The target is a DUF1653 domain-containing protein from Staphylococcaceae.

Target sequence: MIDKNKLIELDKRKGALDEYVYVKHKKRGTEYRIEMFVKNTTNERDGEVLVIYSDEDWDNTWARNIDEFCDGNFEIVK

Starting nanobody, numbered sequentially along the chain: QVQLQESGGGLVQAGGSLRLSCAASGSISSKYIVGWYRQAPGKQREFVAISVNGENYYAGSVKGRFTISRDNAKNTVYLQMNSLEPEDTAVYYCNVYDRYGSYWGQGTQVTVSA

Here is the predicted structure of the unmutated complex.
């Protein structure tokens, strides 16, 4: 389980420090880069954020609800 | 290295429809993330629609009324806007995002009159 507030705070470093946040799938060991967050303005709630992420070679990209992403099989690599 | 040009904006009455187009100067890979954002006067730019790996996502305020699509053969991204409301009035921006960052068009004005 990832703390979503920590994930969002770490992602702010991308703009200031040119540092991306990476996560690892716990079972597969595959690594992914967090690309962006997209907020749903009509609800203005934490659970209405999408996490956009990519695999290592940018062969694929995905979107997932932040609560589902954080409650899933990922952990922050650091 | 992608240059983007939006078109299709204009003045329309409430309840009407518009289709925005975004022509890219280079090939739009299926891997690129494409999207539409909008900015009304005095407000921050806000998310409208995004397409990630063939899956489309929308802001709640436009869900069911707006549809994002793309035609990779034409290097063009579209936003079909139906049931337009005065609150949809804004400059609409096309966005392409790749591993190196974002590319933006200059925007197209959409004005919805009551």
């Amino acid at each position: 389980m990832i703390d979503k507030n920590k994930l969002i705070e770490l992602d702010k470093r991308k703009g200031a420090l040119d540092e991306y946040v990476y996560v690892k799938h716990k079972k597969r060991g595959t690594e992914y880069r967090i690309e962006m967050f997209v907020k749903n303005t009509t609800n203005e709630r934490d659970g209405e954020v999408l996490v956009i992420y990519s695999d290592e070679d940018w062969d694929n990209t995905w979107a997932r609800n932040i609560d589902e992403f954080c409650d899933g099989n990922f952990e922050i690599v650091k | 290295q992608v240059q983007l040009q939006e078109s299709g904006g204009g003045l329309v009455q409430a309840g009407g429809s518009l289709r925005l187009s975004c022509a890219a100067s280079g090939s739009i890979s299926s891997k690129y993330i494409v999207g539409w954002y909008r900015q009304a006067p005095g407000k921050q730019r806000e998310f409208v629609a995004i397409s990630v790996n063939g899956e489309n996502y929308y802001a709640g305020s436009v869900k069911g009324r707006f549809t994002i699509s793309r035609d990779n053969a034409k290097n063009t991204v579209y936003l079909q806007m139906n049931s337009l409301e005065p609150e949809d009035t804004a400059v609409y921006y096309c966005n392409v995002y790749d591993r190196y960052g974002s590319y933006w068009g200059q925007g197209t004005q959409v004005t919805v009159s009551a």

All structures and outcomes described here came from a structural model, so they are plausible predictions that have not been verified by experiment.

The first mutant combined N53W in CDR2 with Y97F in CDR3. The binder's Asn53 had only grazed the target's Asn60 and Thr61, while Tyr97 hydrogen-bonded to the side chain and backbone of Glu35 and packed against Glu35, Met36 and Trp58. It scored far below the parent sequence, and no reliable pose emerged. Losing the tyrosine hydroxyl or crowding position 53 with an indole could each have been responsible.

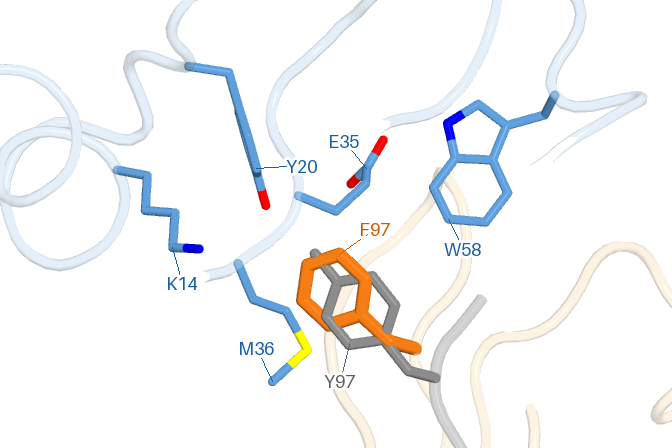
Y97F near the target's Glu35, Met36 and Trp58, with the old side chain gray, the new one orange and target residues blue. Here and below, any dashes link polar atoms that lie close in one sampled model; the text goes by what most predictions agree on, which may be fewer bonds.

I50P replaced a CDR2 isoleucine that lightly touched the target's Met36 and Val38. The predicted effect was strongly negative, leaving the complex without a credible pose. Since the contact had been so light, the likelier cause was the backbone: proline lacks an amide hydrogen and fits poorly in a β-strand.

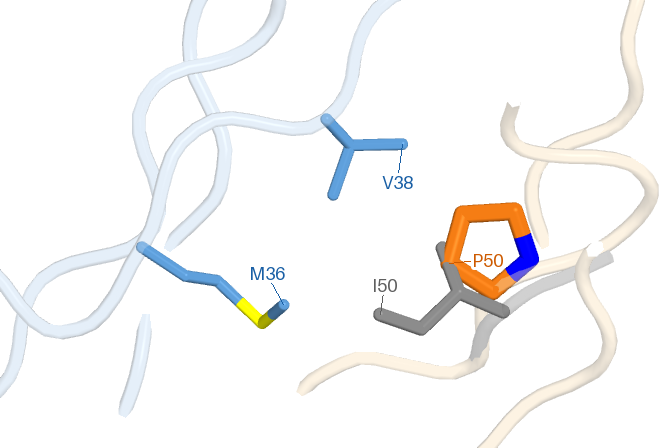
I50P beside the target's Met36 and Val38.

Next came I50K, Y97N and D98L together. The binder's Ile50 lay near the target's Met36 and Val38, Tyr97 held Glu35, Met36 and Trp58, and Asp98 brushed Trp58. This mutant ranked far worse and could not be placed with confidence. A charge facing a hydrophobic patch and the loss of the aromatic ring at 97 were both plausible causes.

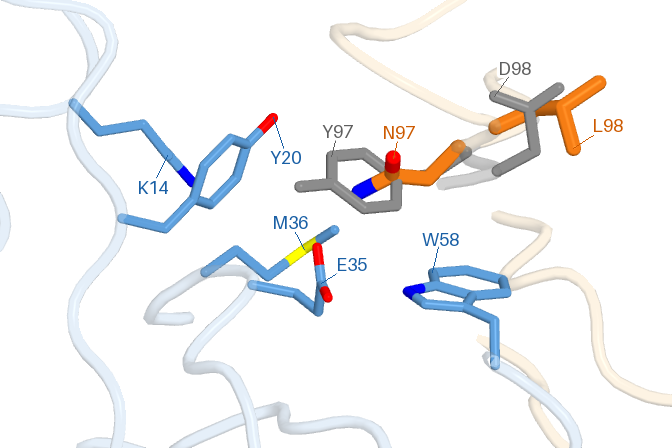
Y97N and D98L, overlaid on the parent's pose, near the target's Glu35, Met36 and Trp58.

D98N, on its own, changed the CDR3 aspartate at the edge of the target's Trp58 to its amide. It scored above the starting design and became the parent sequence. Asn98 touched Trp58 just as lightly, so contacts did not explain the gain. Removing a negative charge may have helped, since the target's Glu56, Asp57 and Asp59 make that loop acidic.

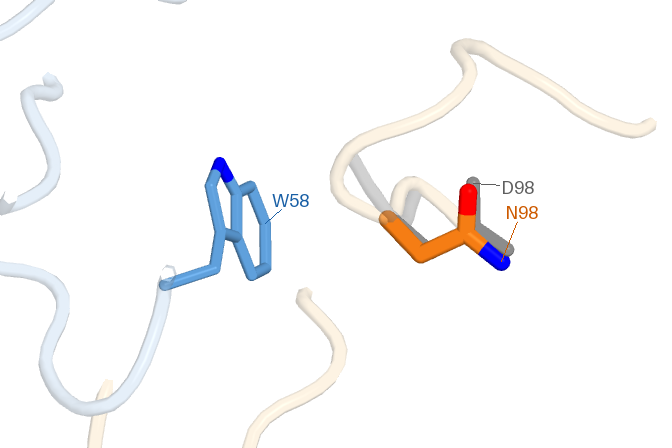
D98N next to the target's Trp58.

Another mutant carried I50L, Y57L and N98S. In the binder, Tyr57 of CDR2 had packed on the target's Leu50 and Ala63, while Ile50 skimmed Met36 and Val38, and Asn98 skimmed Trp58. The mutant fell far below the parent sequence. The new leucine at 50 did pack on Val38, and Ser98 still brushed Trp58, but Leu57 scarcely reached its partners and the binder's Ile33 came off Trp58. That lost packing probably outweighed the gain.

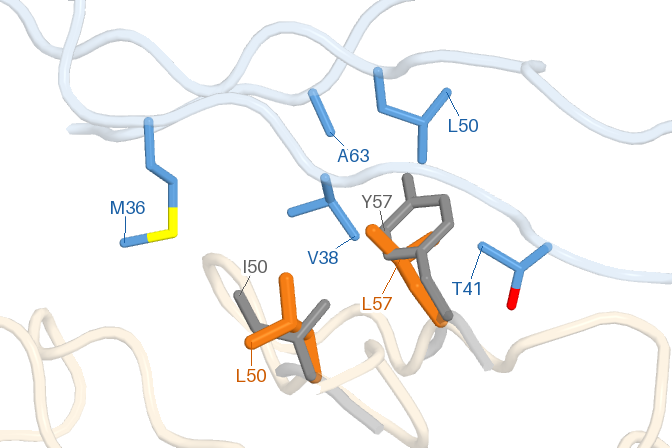
Y57L and I50L with the target's Met36, Val38, Leu50 and Ala63.

Y32R and Y97E put charges in place of the binder's Tyr32, a CDR1 residue marginally touching the target's Trp58, and Tyr97, the partner of Glu35, Met36 and Trp58. The effect was predicted to be strongly negative, with no dependable pose. A glutamate at 97 would likely be repelled by Glu35, although the arginine may also have contributed.

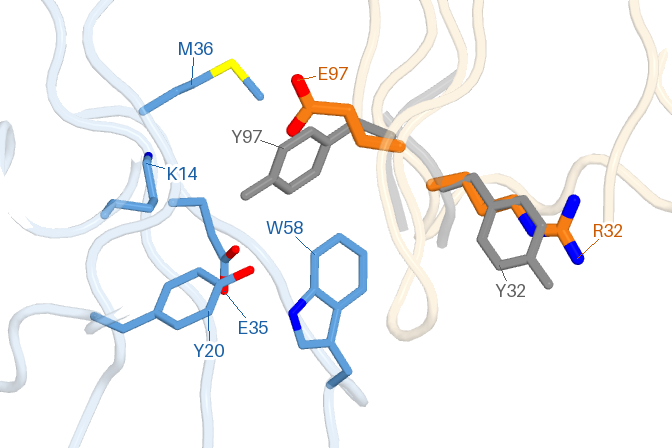
Y97E and Y32R, overlaid on the parent's pose, near the target's Glu35, Met36 and Trp58.

V52I added a methyl group to the binder's Val52, which sat against the target's Ile52, Thr61 and Trp62. It ranked worse than the parent sequence. The isoleucine kept the contacts with Ile52 and Thr61 but lost Trp62, and elsewhere the binder's Ser61 gained a hydrogen bond to the target's Thr42. This suggested a snug site where extra bulk shifted the nanobody.

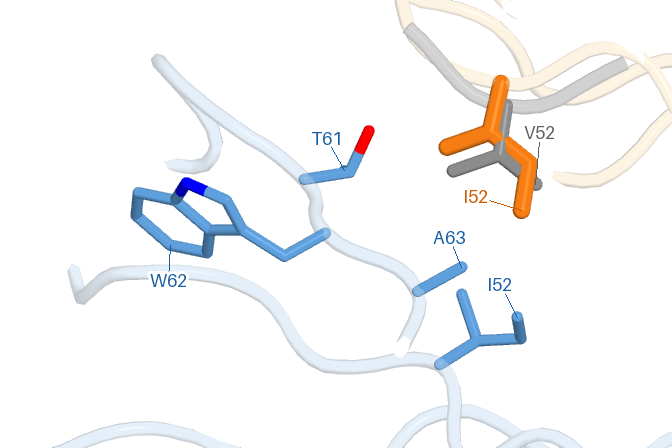
V52I among the target's Ile52, Thr61, Trp62 and Ala63.

N53S, Y57V and Y97V each shortened a binder side chain. Asn53 had been hydrogen-bonded to the backbone of the target's Thr61, Tyr57 rested on Leu50 and Ala63, and Tyr97 engaged Glu35, Met36 and Trp58. Together they scored below the parent sequence. Ser53 bonded to both the backbone and side chain of Thr61, and the binder's Ile33 gained packing on the target's Ile52. However, Val57 retained only Leu50 and Val97 only Trp58, so the valines were probably too short to stand in for the rings.

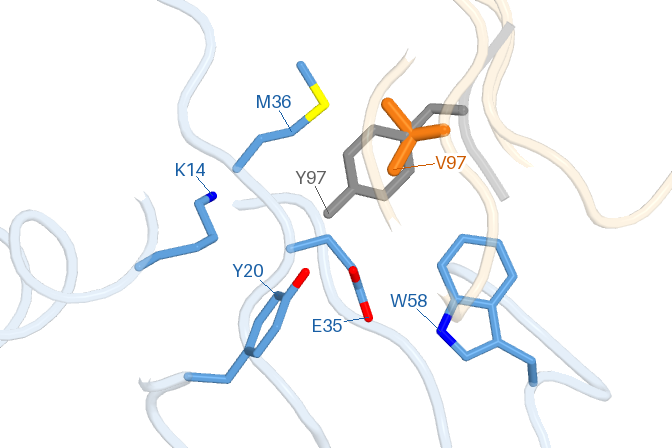
Y97V near the target's Glu35, Met36 and Trp58.

Y32F and Y57F removed the hydroxyls from the binder's Tyr32, at the fringe of the target's Trp58, and Tyr57, on Leu50 and Ala63. The mutant ranked about level with the parent sequence, which was retained. Both phenylalanines reproduced the old contacts, implying that the ring was what mattered at 57 and that neither hydroxyl did much.

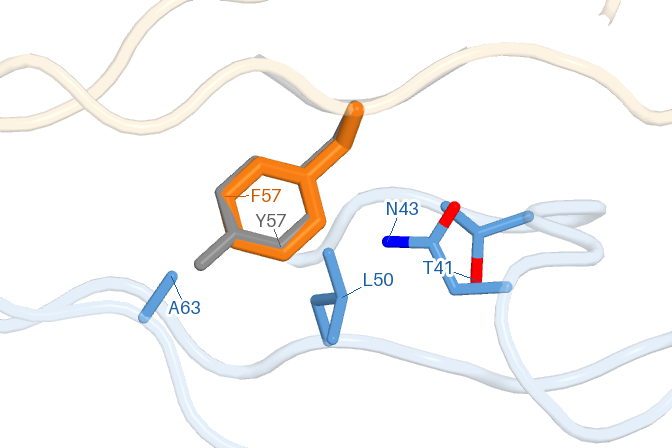
Y57F against the target's Leu50 and Ala63.

Y32D, Y97L and N98G were then tried together. The binder's Tyr32 and Asn98 had each grazed the target's Trp58, and Tyr97 had spanned Glu35, Met36 and Trp58. Here the predicted effect was negative. Asp32 hydrogen-bonded to Trp58, Gly98 stayed marginal, and the binder's Ile33 and Arg99 picked up the target's Ile52 and Asp57, respectively. But Leu97 made only faint contact and no hydrogen bonds. The binder also lost Lys31's salt bridge to Asp59, Ile33's packing on Trp58 and Asn53's bond to Thr61, which suggested a general loosening.

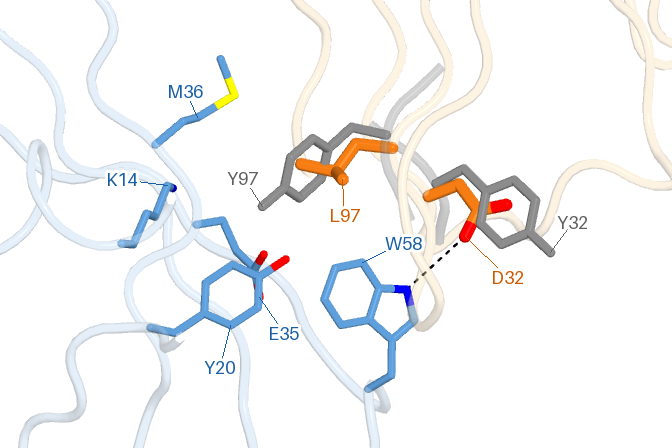
Y97L and Y32D near the target's Glu35, Met36 and Trp58.

Y57P was paired with R99T. The binder's Tyr57 had covered the target's Leu50 and Ala63; Arg99, in CDR3, had bonded through its backbone to Arg33, hydrogen-bonded to the backbone of Asp57 and packed on Trp58. The pair ranked far worse, and the model found no convincing pose. Proline may have distorted CDR2, while threonine would lack arginine's reach and charge beside the acidic loop.

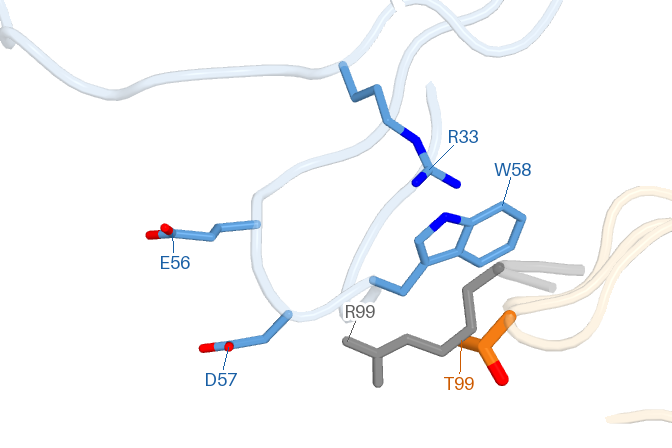
R99T with the target's Arg33, Glu56, Asp57 and Trp58.

K31Y and I33L altered CDR1, where the binder's Lys31 packed on the target's Asp59 and formed a salt bridge with it, and Ile33 lay against Met36, Trp58 and Thr61. This mutant scored far below the parent sequence and had no trustworthy pose. Tyrosine could not have kept the salt bridge, and leucine's different branching may have fitted badly, but the two effects could not be separated.

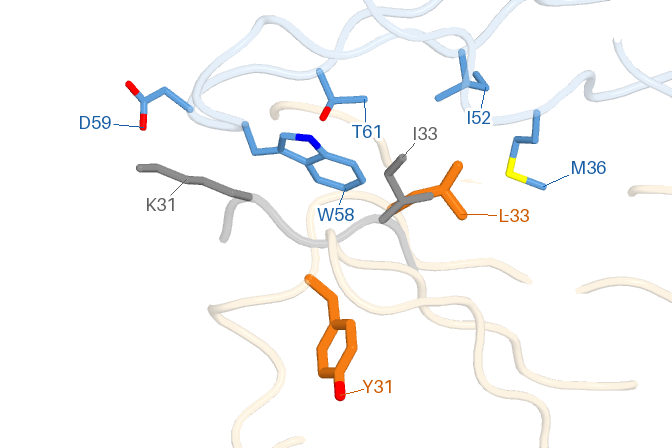
I33L and K31Y with the target's Met36, Trp58, Asp59 and Thr61.

Y32D returned alongside N53Q and N95L. The binder's Tyr32 had brushed the target's Trp58, Asn53 had bonded to the backbone of Thr61, and Asn95 in CDR3 had no steady contact. The predicted effect was positive, and this became the parent sequence. Asp32 remained peripheral, Gln53 kept the bond, and Leu95 just reached Met36. Elsewhere in the binder, Ile50 packed on Met36, the backbone of Lys31 bonded to Thr61, and Ile33 traded Trp58 for the target's Ile52. Better hydrophobic cover of Met36 may have helped, though no single substitution could be credited.

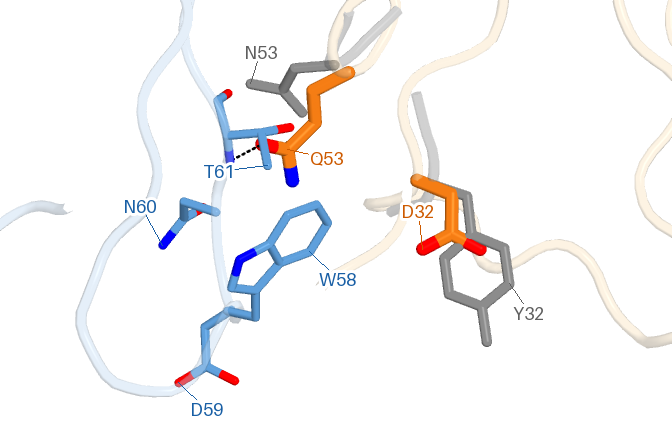
N53Q and Y32D along the target's Trp58, Asp59, Asn60 and Thr61.

Y58F took the hydroxyl off the binder's Tyr58, a CDR2 residue in slight contact with the target's Asn40. It scored essentially the same as the parent sequence and was not kept. Phe58 touched Asn40 just as faintly, as expected for a position contributing little to the interface.

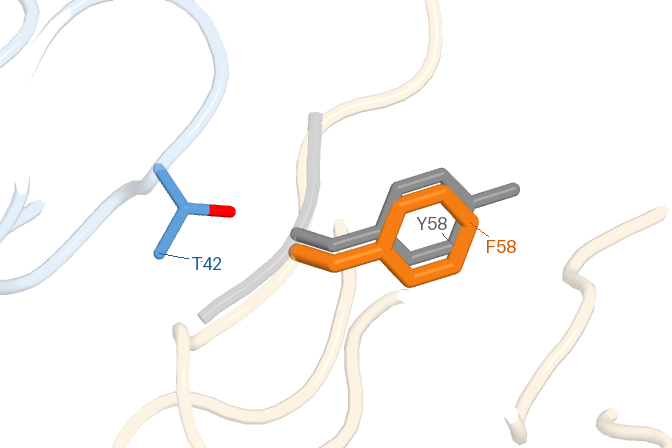
Y58F near the target's Thr42.

N56D and N98K changed the binder's Asn56 in CDR2, which had no stable contact, and Asn98, beside the target's Trp58. The mutant ranked better and took over as the parent sequence. The new Asp56 still made no steady contact, and Lys98 only grazed the target's Arg33 and Trp58. The binder's Lys31 now packed on Trp58, Gln53 bonded to the backbone of Asp59, and Ile33 settled on Met36, while Lys31 lost its bond to Thr61 and Ile33 left Ile52 and Thr61. A positive charge near the acidic loop would fit the earlier D98N result, but Asp56 may have shared in the gain.

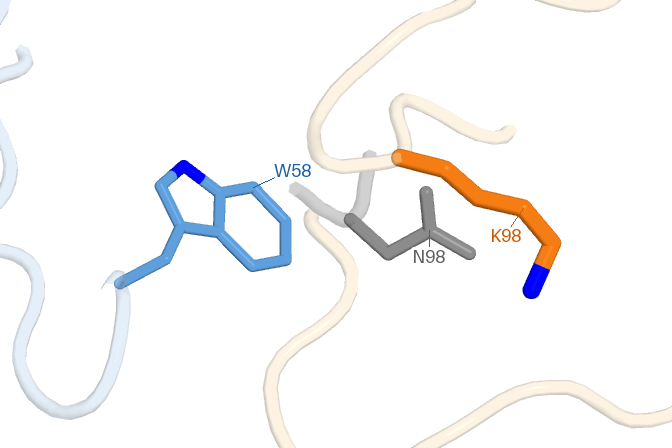
N98K beside the target's Trp58.

I33A and Y97L trimmed the binder's Ile33, which packed on the target's Met36, and Tyr97, which by now hydrogen-bonded to Lys14 as well as Glu35 and packed on Glu35, Met36 and Trp58. This scored below the parent sequence. Ala33 made no steady contact, and Leu97 kept its packing on Glu35 and Met36 but lost Trp58 and the hydrogen bonds. The binder's Lys31 gave up Trp58 and the Asp59 salt bridge, and Val52 left the target's Ile52. New contacts from Lys31 to Thr61, Asp32 to Trp58 and Val52 to Trp62 apparently did not compensate.

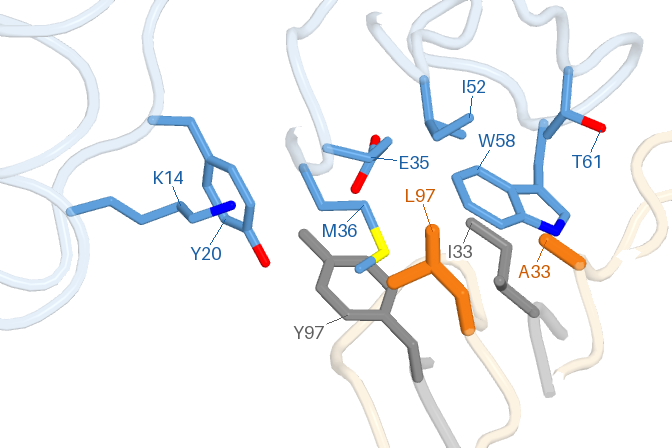
Y97L and I33A with the target's Lys14, Glu35, Met36 and Trp58.

The best design was therefore the N56D and N98K mutant, which also carried Y32D, N53Q and N95L. It ranked far better than the starting nanobody, and its interface was predicted with moderate confidence.

Final sequence: QVQLQESGGGLVQAGGSLRLSCAASGSISSKDIVGWYRQAPGKQREFVAISVQGEDYYAGSVKGRFTISRDNAKNTVYLQMNSLEPEDTAVYYCLVYKRYGSYWGQGTQVTVSA

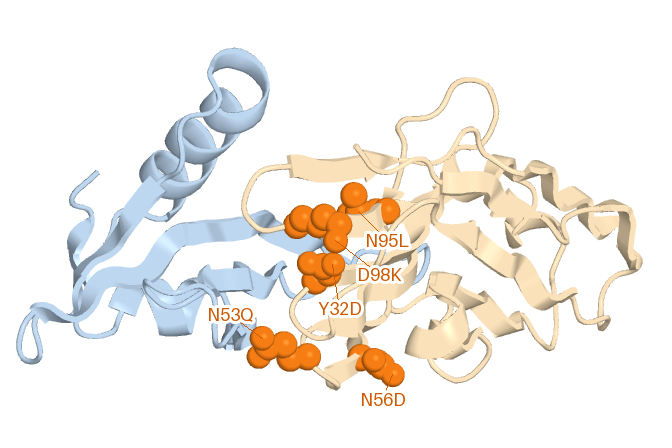
The final complex, with the target pale blue, the binder pale orange and side chains that differ from the start shown as orange spheres.

For this target, the predictions favored tyrosine at binder position 97, with its ring against Met36 and Trp58 and hydrogen bonds to Glu35 and Lys14. Every mutant that replaced it ranked worse, although all carried other substitutions. They also favored an aromatic ring at 57 over the target's Leu50 and Ala63, valine at 52 against the target's Ile52 and Thr61, and hydrophobic cover for Met36 and Val38 from the binder's Ile33, Phe47 and Ile50.

Along the target's acidic loop, the preferred designs kept Lys31 paired with Asp59 and Arg99 against Asp57 and Trp58, used an amide at 53 to bond to the target's backbone, and had asparagine or lysine rather than aspartate at 98. The tyrosine hydroxyls at binder positions 32, 57 and 58 appeared dispensable. The predictions argued against proline at 50 and extra bulk at 52 and, less directly, against charge at 50 or 97, shrinking Ile33, and giving up the rings at 57 and 97.